Researcher: The target is a prophage protein, with this sequence: MGLDIYIETQPKNDLNNEASRKRVAYFRKFNALVGWMERNVGEVENCELLELTMNDICFLKAHLMHINESNCEEYLPTREGFFFGSQEYDEGYWHDVGELKELVEDLIKNHDFHNNRLTFCAWW

The starting minibinder is: EEPLPAFLRRAARRFQSPPTRPPRDVYFAYFYIIATTIEQNPDKFTESDREQFLDRMERFVERAARKA

The two are predicted to dock like this:
């Protein structure tokens, strides 16, 4: 039981074909990302998709590149929730930040946002 | 050596006097990161995307200024 986050991509002209859907990232209990989505993209509902645009990803990149141990509570705070995981800015938090940094760099360089939908989905 | 990114120049003209503390630090870092990303990937950003970024950063700076 707990927060699972899926980042997926799918060609916009093939959204009804499940075989074209690909997972590009997975996070377990990275609750700060849920908070970021709520503040910057839209309402996060259990198992509901939110689209992520190039604009969103670049804005997220700026947050990730800006934060450090001294300012992360202000710019990428943890988000409370039942079974959402630790509220500490611990090794798990920074591991997830690092993984997300790699993802956003890859997406900006390699993902075709014009022809493919990128989505966030949280399950808890 | 390299010219200041075109997007950053446009942002500077649009935001005449950025806040000083701590929104100034965030303003400089965020705009610079975003501007260099856009200039390094020009084919991936439409003019509409660039305008949406300016609007988004304006809201972000305003929110940060209220907290300061």
């Amino acid at each position: 039981m707990g927060l699972d986050i899926y980042i997926e991509t799918q060609p916009k002209n093939d959204l009804n074909n499940e075989a074209s859907r690909k997972r590009v990232a997975y996070f377990r209990k990275f609750n700060a990302l849920v908070g970021w989505m709520e503040r910057n993209v839209g309402e996060v509902e259990n198992c509901e998709l939110l689209e992520l645009t190039m604009n969103d990803i670049c804005f997220l990149k700026a947050h990730l590149m800006h934060i450090n141990e001294s300012n992360c509570e202000e710019y990428l705070p943890t988000r409370e929730g039942f079974f959402f995981g630790s509220q500490e800015y611990d090794e798990g938090y920074w591991h997830d930040v690092g993984e997300l940094k790699e993802l956003v760099e890859d997406l900006i360089k390699n993902h075709d946002f014009h022809n493919n939908r990128l989505t966030f989905c949280a399950w808890w | 050596e390299e010219p200041l990114p075109a997007f950053l120049r446009r942002a500077a003209r649009r935001f005449q006097s950025p806040p000083t503390r701590p929104p100034r630090d965030v303003y400089f870092a965020y705009f610079y990161i975003i501007a260099t990303t856009i200039e390094q990937n020009p084919d991936k950003f439409t003019e509409s995307d660039r305008e949406q970024f300016l609007d988004r950063m304006e809201r972000f700076v305003e929110r940060a200024a209220r907290k300061a």

Modeller: All structures and binding changes here are computed predictions, not laboratory measurements.

Researcher: The first round is F53P/K67L. The binder's Phe53 rests against target Asn55 and Cys58, while its Lys67 grazes target Glu74. What happens?

Modeller: Predicted binding is about the same, so the start remains the reference, the best design so far, on which each round builds. The binder shifts, Pro53 keeps only Asn55, and Leu67 has no stable contact.

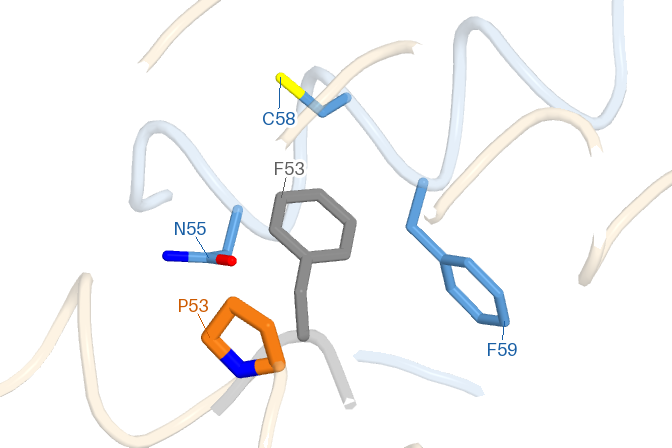
F53P is shown by target Asn55, Cys58 and Phe59, with the old side chain gray, the new one orange and target residues blue. Throughout, dashed lines are the polar contacts of just the one model drawn; a bond that most other predictions lack is treated as absent in the text.

Researcher: And V26A/F60E? Val26 touches target His66 and Tyr75, and Phe60 touches target Phe59.

Modeller: There is little change in predicted binding. Ala26 retains Tyr75 and Glu60 disengages, suggesting that neither larger side chain is essential here.

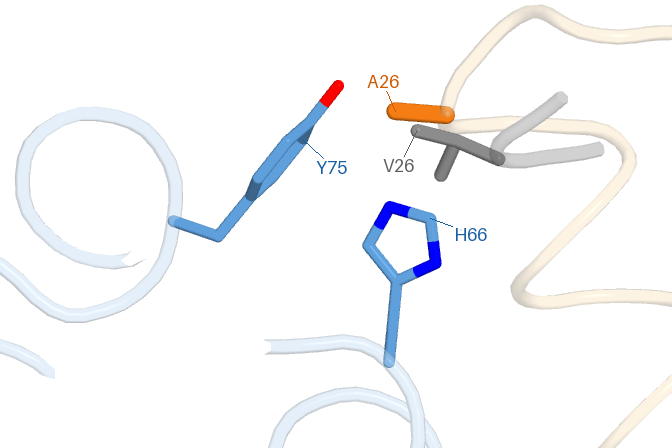
V26A is shown beside target His66 and Tyr75.

Researcher: What about F45R/K67E? Phe45, in a loop, lies against target Met54 and Cys58; Lys67 skims target Glu74.

Modeller: Predicted binding holds level. Arg45 only brushes target His114 and Glu67 has no steady partner, but the binder moves, bringing its Pro22 against target Phe59 and His63, which may compensate.

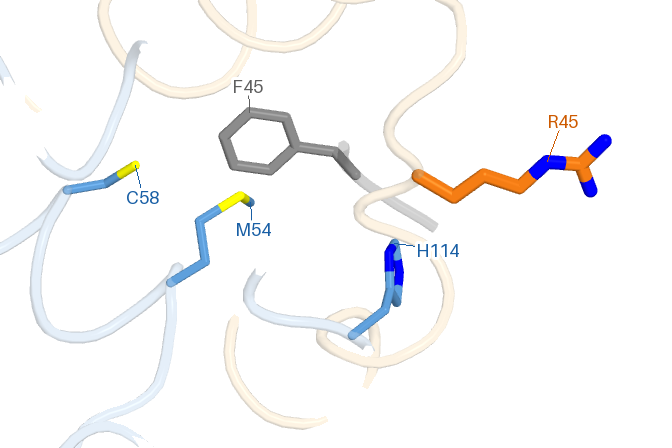
F45R appears with target Met54, Cys58 and His114.

Researcher: In P22H/I33V, Pro22 has no lasting contact, while Ile33 in helix 2 meets target Lys61, Ala62 and Met65.

Modeller: Predicted binding is essentially unchanged. His22 stays free, and the smaller Val33 reaches the same partners, apparently well enough.

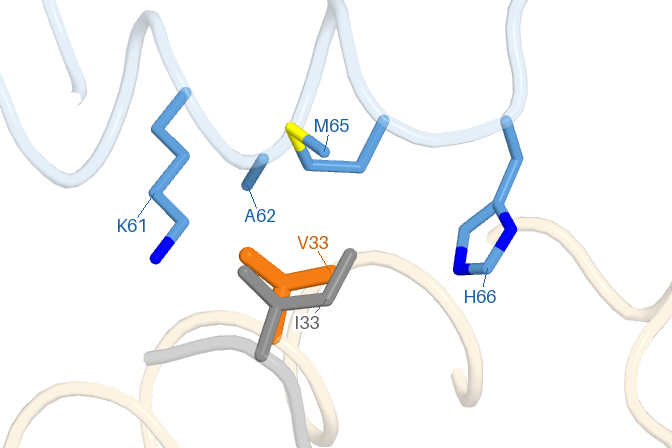
I33V is drawn with target Lys61, Ala62, Met65 and His66.

Researcher: How does Y30H/N41M fare? Tyr30 sits against target Phe59, Ala62, His63 and His66, hydrogen bonding to His63. Asn41 grazes target Ile108.

Modeller: It roughly matches the reference in predicted binding. His30 preserves the Ala62 contact and His63 bond, perhaps standing in for tyrosine, and Met41 settles against Ile108.

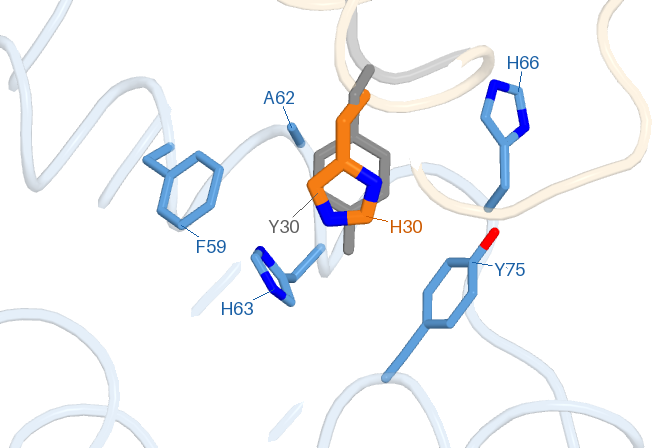
Y30H is shown among target Phe59, Ala62, His63 and His66.

Researcher: Y30E/F53L replaces that same tyrosine, plus the phenylalanine on target Asn55 and Cys58.

Modeller: Predicted binding hardly moves. Glu30 touches target Ala62 and hydrogen bonds to target Tyr75, while Leu53 adds target Phe59. These gains may offset the missing rings.

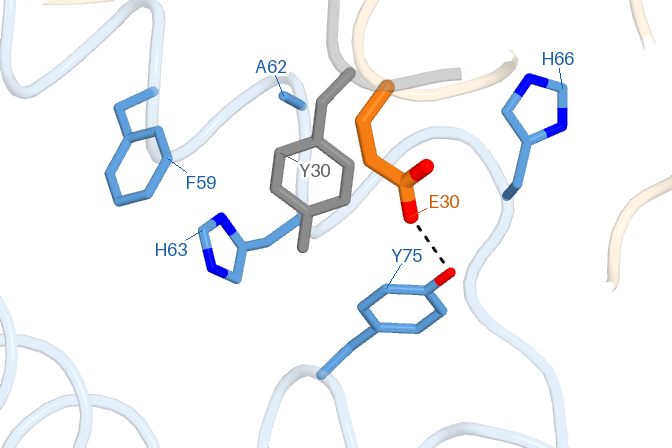
Y30E appears near target Ala62, His63 and Tyr75.

Researcher: And Y30N/D49E? Besides Tyr30 on its patch around target His63, this changes Asp49, which just reaches target Asn55.

Modeller: Predicted binding is weaker. The binder cannot be placed reliably, so contacts offer no explanation.

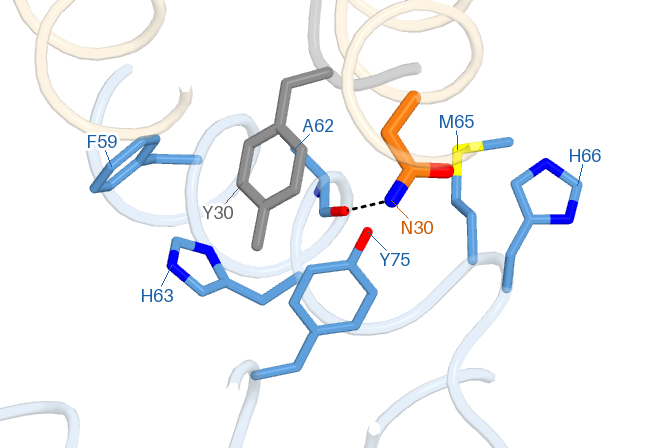
Y30N is drawn with target Phe59, Ala62, His63 and His66.

Researcher: Y30M/N41P/M57I changes that tyrosine, Asn41 at the edge of target Ile108, and Met57, which has no steady contact.

Modeller: The prediction is weaker binding, again without a dependable pose. Proline might distort the binder's loop, but no substitution can be singled out.

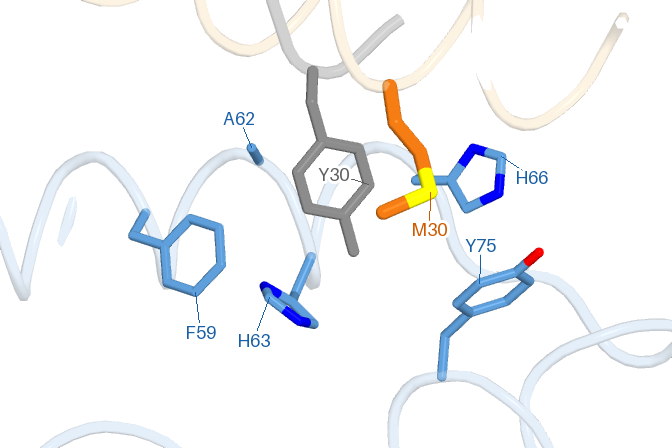
Y30M is overlaid on the earlier design's pose, near target Phe59, Ala62 and His63.

Researcher: Next is V26I/Y30L/F53M. On the target, the valine touches His66 and Tyr75, the tyrosine the His63 patch, and the phenylalanine Asn55 and Cys58.

Modeller: Predicted binding is far stronger, and this becomes the reference. Ile26 meets target Glu74 and Tyr75, its backbone hydrogen bonding to Tyr75. Leu30 covers target Phe59, Ala62 and His63, and Met53 keeps both partners. Binder Tyr27 also gains a hydrogen bond to Glu74. The nonaromatic, hydrophobic trio may seat the helices better, though the credit cannot be divided.

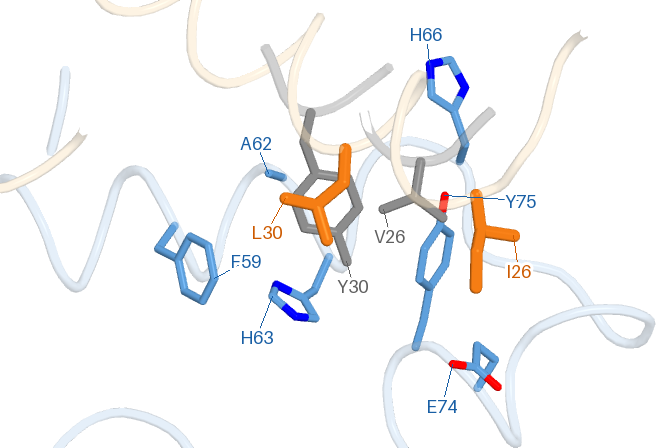
V26I/Y30L is shown with target Phe59, Ala62, His63, Glu74 and Tyr75.

Researcher: What of T37N/K44Y/F60H? Thr37 touches target Cys58 and Ile108 and hydrogen bonds to target Lys61. Lys44 touches target Met54 and bonds to the target backbone at Ile108 and Lys109. Phe60 contacts target Phe59.

Modeller: Binding is predicted to be weaker. Asn37 keeps the bond but loses Ile108, Tyr44 reaches target Phe113 and His114, and His60 makes only glancing contact. Binder positions 26, 30 and 53 also lose packing, which may outweigh the gains.

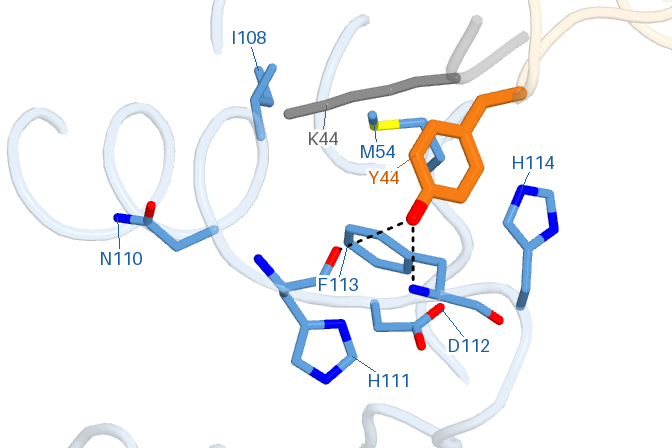
K44Y appears with target Met54, Ile108, Phe113 and His114.

Researcher: In L30D/N41Q/R56K, Leu30 covers target Phe59, Ala62 and His63, and Asn41 grazes target Ile108. Arg56 touches target Phe59, forms a salt bridge with target Asp56, and bonds to the target backbone at Asn40 and Asn55.

Modeller: Predicted binding comes out weaker. Gln41 remains marginal, and Lys56 keeps all but the Asn55 bond. Asp30 bonds to target Tyr75 but leaves Phe59 and His63, so lost hydrophobic packing is a plausible cause.

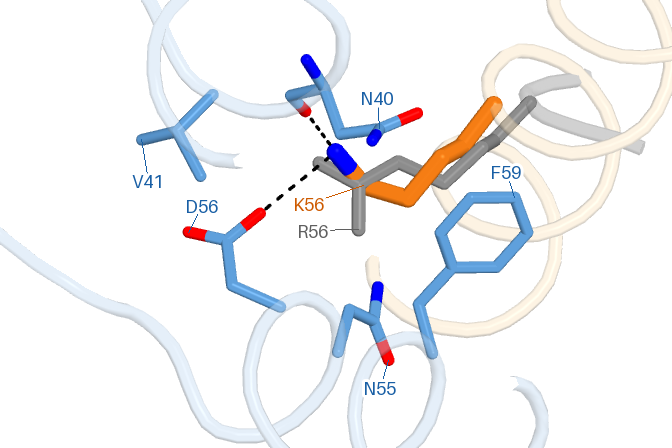
R56K is drawn with target Asn40, Asn55, Asp56 and Phe59.

Researcher: I34V/R56K changes that same salt-bridging arginine along with Ile34, which lies on target Phe59 and Ala62.

Modeller: This gives stronger predicted binding, and both substitutions enter the reference. Val34 keeps Phe59, and Lys56 keeps the salt bridge. The contacts don't explain the gain, but it suggests that lysine was not the previous round's main problem.

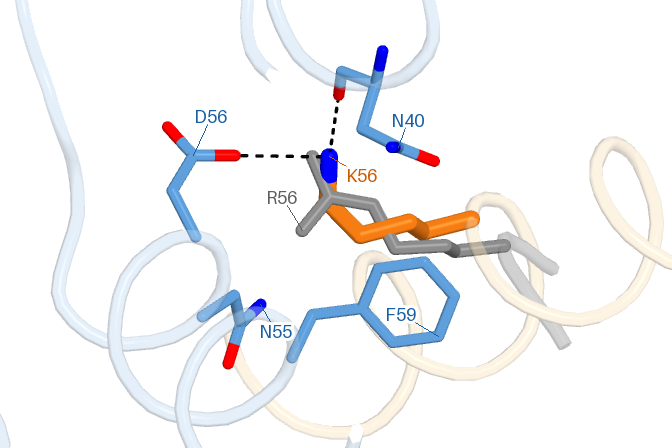
R56K is shown beside target Asn40, Asn55, Asp56 and Phe59.

Researcher: And A29P/K44D? Ala29 skims target His66 and Tyr75; Lys44 has its backbone bonds and touches target Met54.

Modeller: Predicted binding is stronger, making this the reference. Pro29 rests against His66, while Asp44 keeps Met54 without the bonds. The added packing may help, although neither substitution is seen alone.

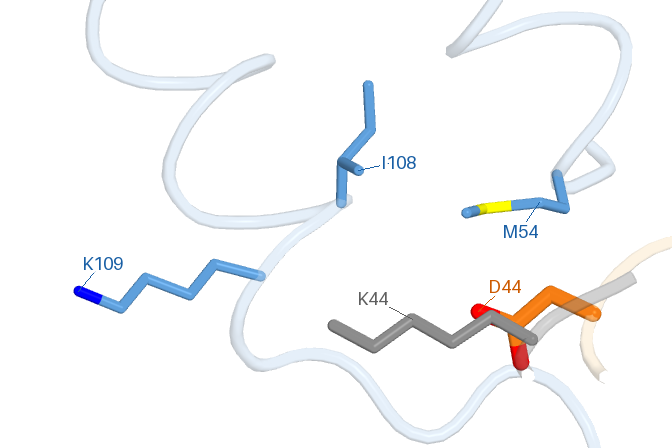
K44D appears with target Met54, Ile108 and Lys109.

Researcher: In R9E/I33P/T37V, Arg9 has no stable contact, Ile33 spans target Lys61, Ala62, Met65 and His66, and Thr37 hydrogen bonds to Lys61.

Modeller: Far weaker binding is predicted. Glu9 stays free, Pro33 keeps only Ala62 and Met65, and Val37 still packs but lacks the bonding hydroxyl. Proline, having no backbone NH, may also disturb helix 2.

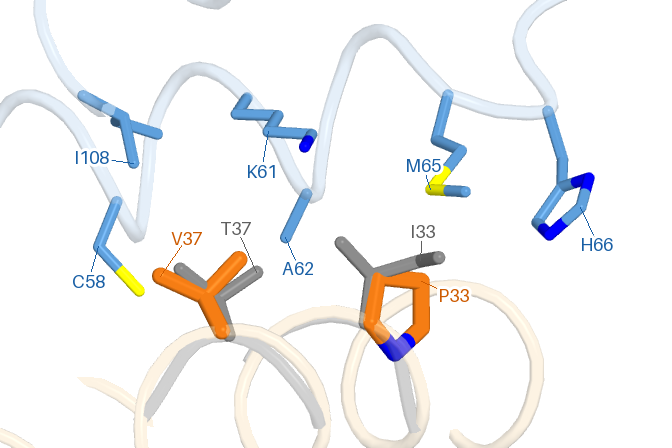
I33P/T37V is shown with target Cys58, Lys61, Ala62, Met65 and Ile108.

Researcher: How about P18L/D44Q? Both sit in loops, Pro18 without a steady partner and Asp44 against target Met54.

Modeller: Predicted binding is similar, so the reference stands. Leu18 stays free and Gln44 retains Met54, suggesting that position 44 needs no negative charge.

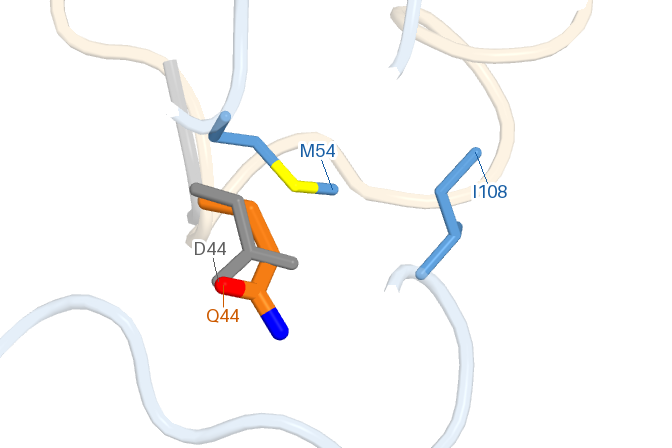
D44Q is drawn beside target Met54 and Ile108.

Researcher: I33P/T36E changes the isoleucine reaching from target Lys61 to His66, and Thr36, which lacks a lasting contact.

Modeller: Predicted binding weakens. Glu36 finds no partner and Pro33 again loses Lys61 and His66, making proline the likelier cause.

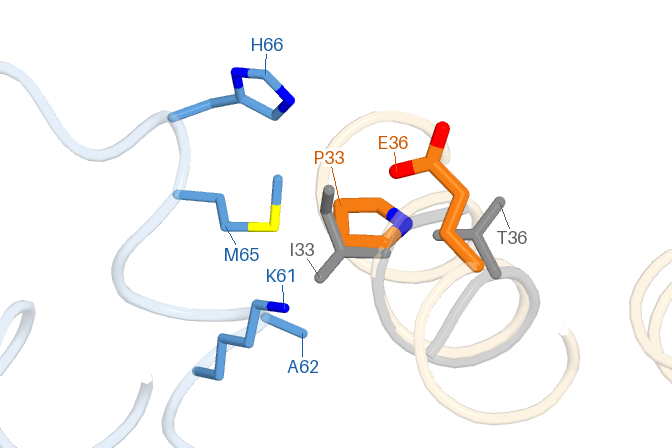
I33P/T36E appears with target Lys61, Ala62, Met65 and His66.

Researcher: And M53F/K67E? Met53 now touches target Asn55, Cys58 and Phe59, and Lys67 bonds to the backbone of target Glu73.

Modeller: The result is weaker predicted binding. Phe53 misses Phe59, Glu67 disengages, and binder Thr37 loses its bond to target Lys61. The rigid ring may fit less well, or glutamate may be unwelcome now that position 67 reaches acidic Glu73.

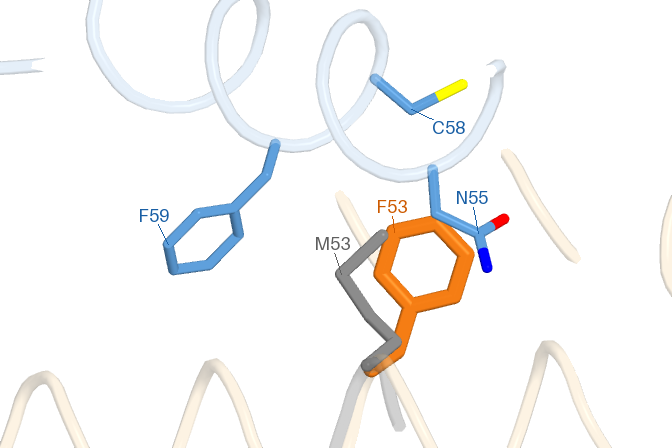
M53F is shown with target Asn55, Cys58 and Phe59.

Researcher: What about I33P/Q52E? Ile33 has the same partners, and Gln52 brushes target Asn55.

Modeller: Predicted binding is weaker. Pro33 holds only target Ala62 and Met65, and Thr37 loses its hydrogen bond. Glu52 sits near target Asp56, so repulsion may compound the lost packing.

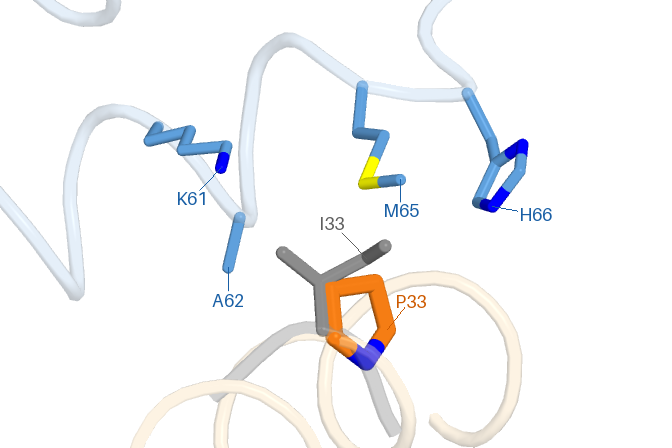
I33P is drawn with target Lys61, Ala62, Met65 and His66.

Researcher: Which design is best overall?

Modeller: The one carrying V26I/A29P/Y30L/I34V/K44D/F53M/R56K, with a confidently modelled interface and far stronger predicted binding than the start: EEPLPAFLRRAARRFQSPPTRPPRDIYFPLFYIVATTIEQNPDDFTESDREQMLDKMERFVERAARKA

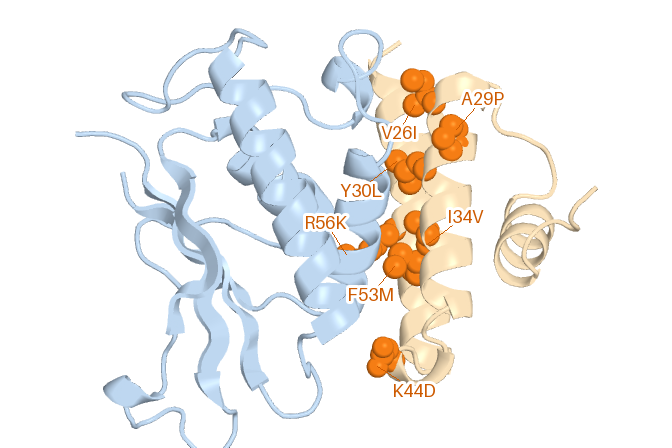
The final complex is shown with the target pale blue, the binder pale orange and the changed side chains as orange spheres.

Researcher: What does this target want from a binder?

Modeller: The predictions favor aliphatic side chains along binder helix 2: Ile26 on target Tyr75, Pro29 on target His66, Leu30 and Val34 on target Phe59, and Ile33 across target Lys61 to His66. From helix 3, they favor flexible Met53 against target Cys58 and Phe59.

Polar contacts surround this core: Thr37's hydroxyl meets target Lys61, positive Lys56 pairs with target Asp56, and Lys67 reaches the backbone of target Glu73. Binder position 44 accepts aspartate or glutamine.

The predictions argue against proline at 33, short polar residues at 30, and possibly acids at 52 or 67. Since the substitutions all come in combinations, each preference remains an inference.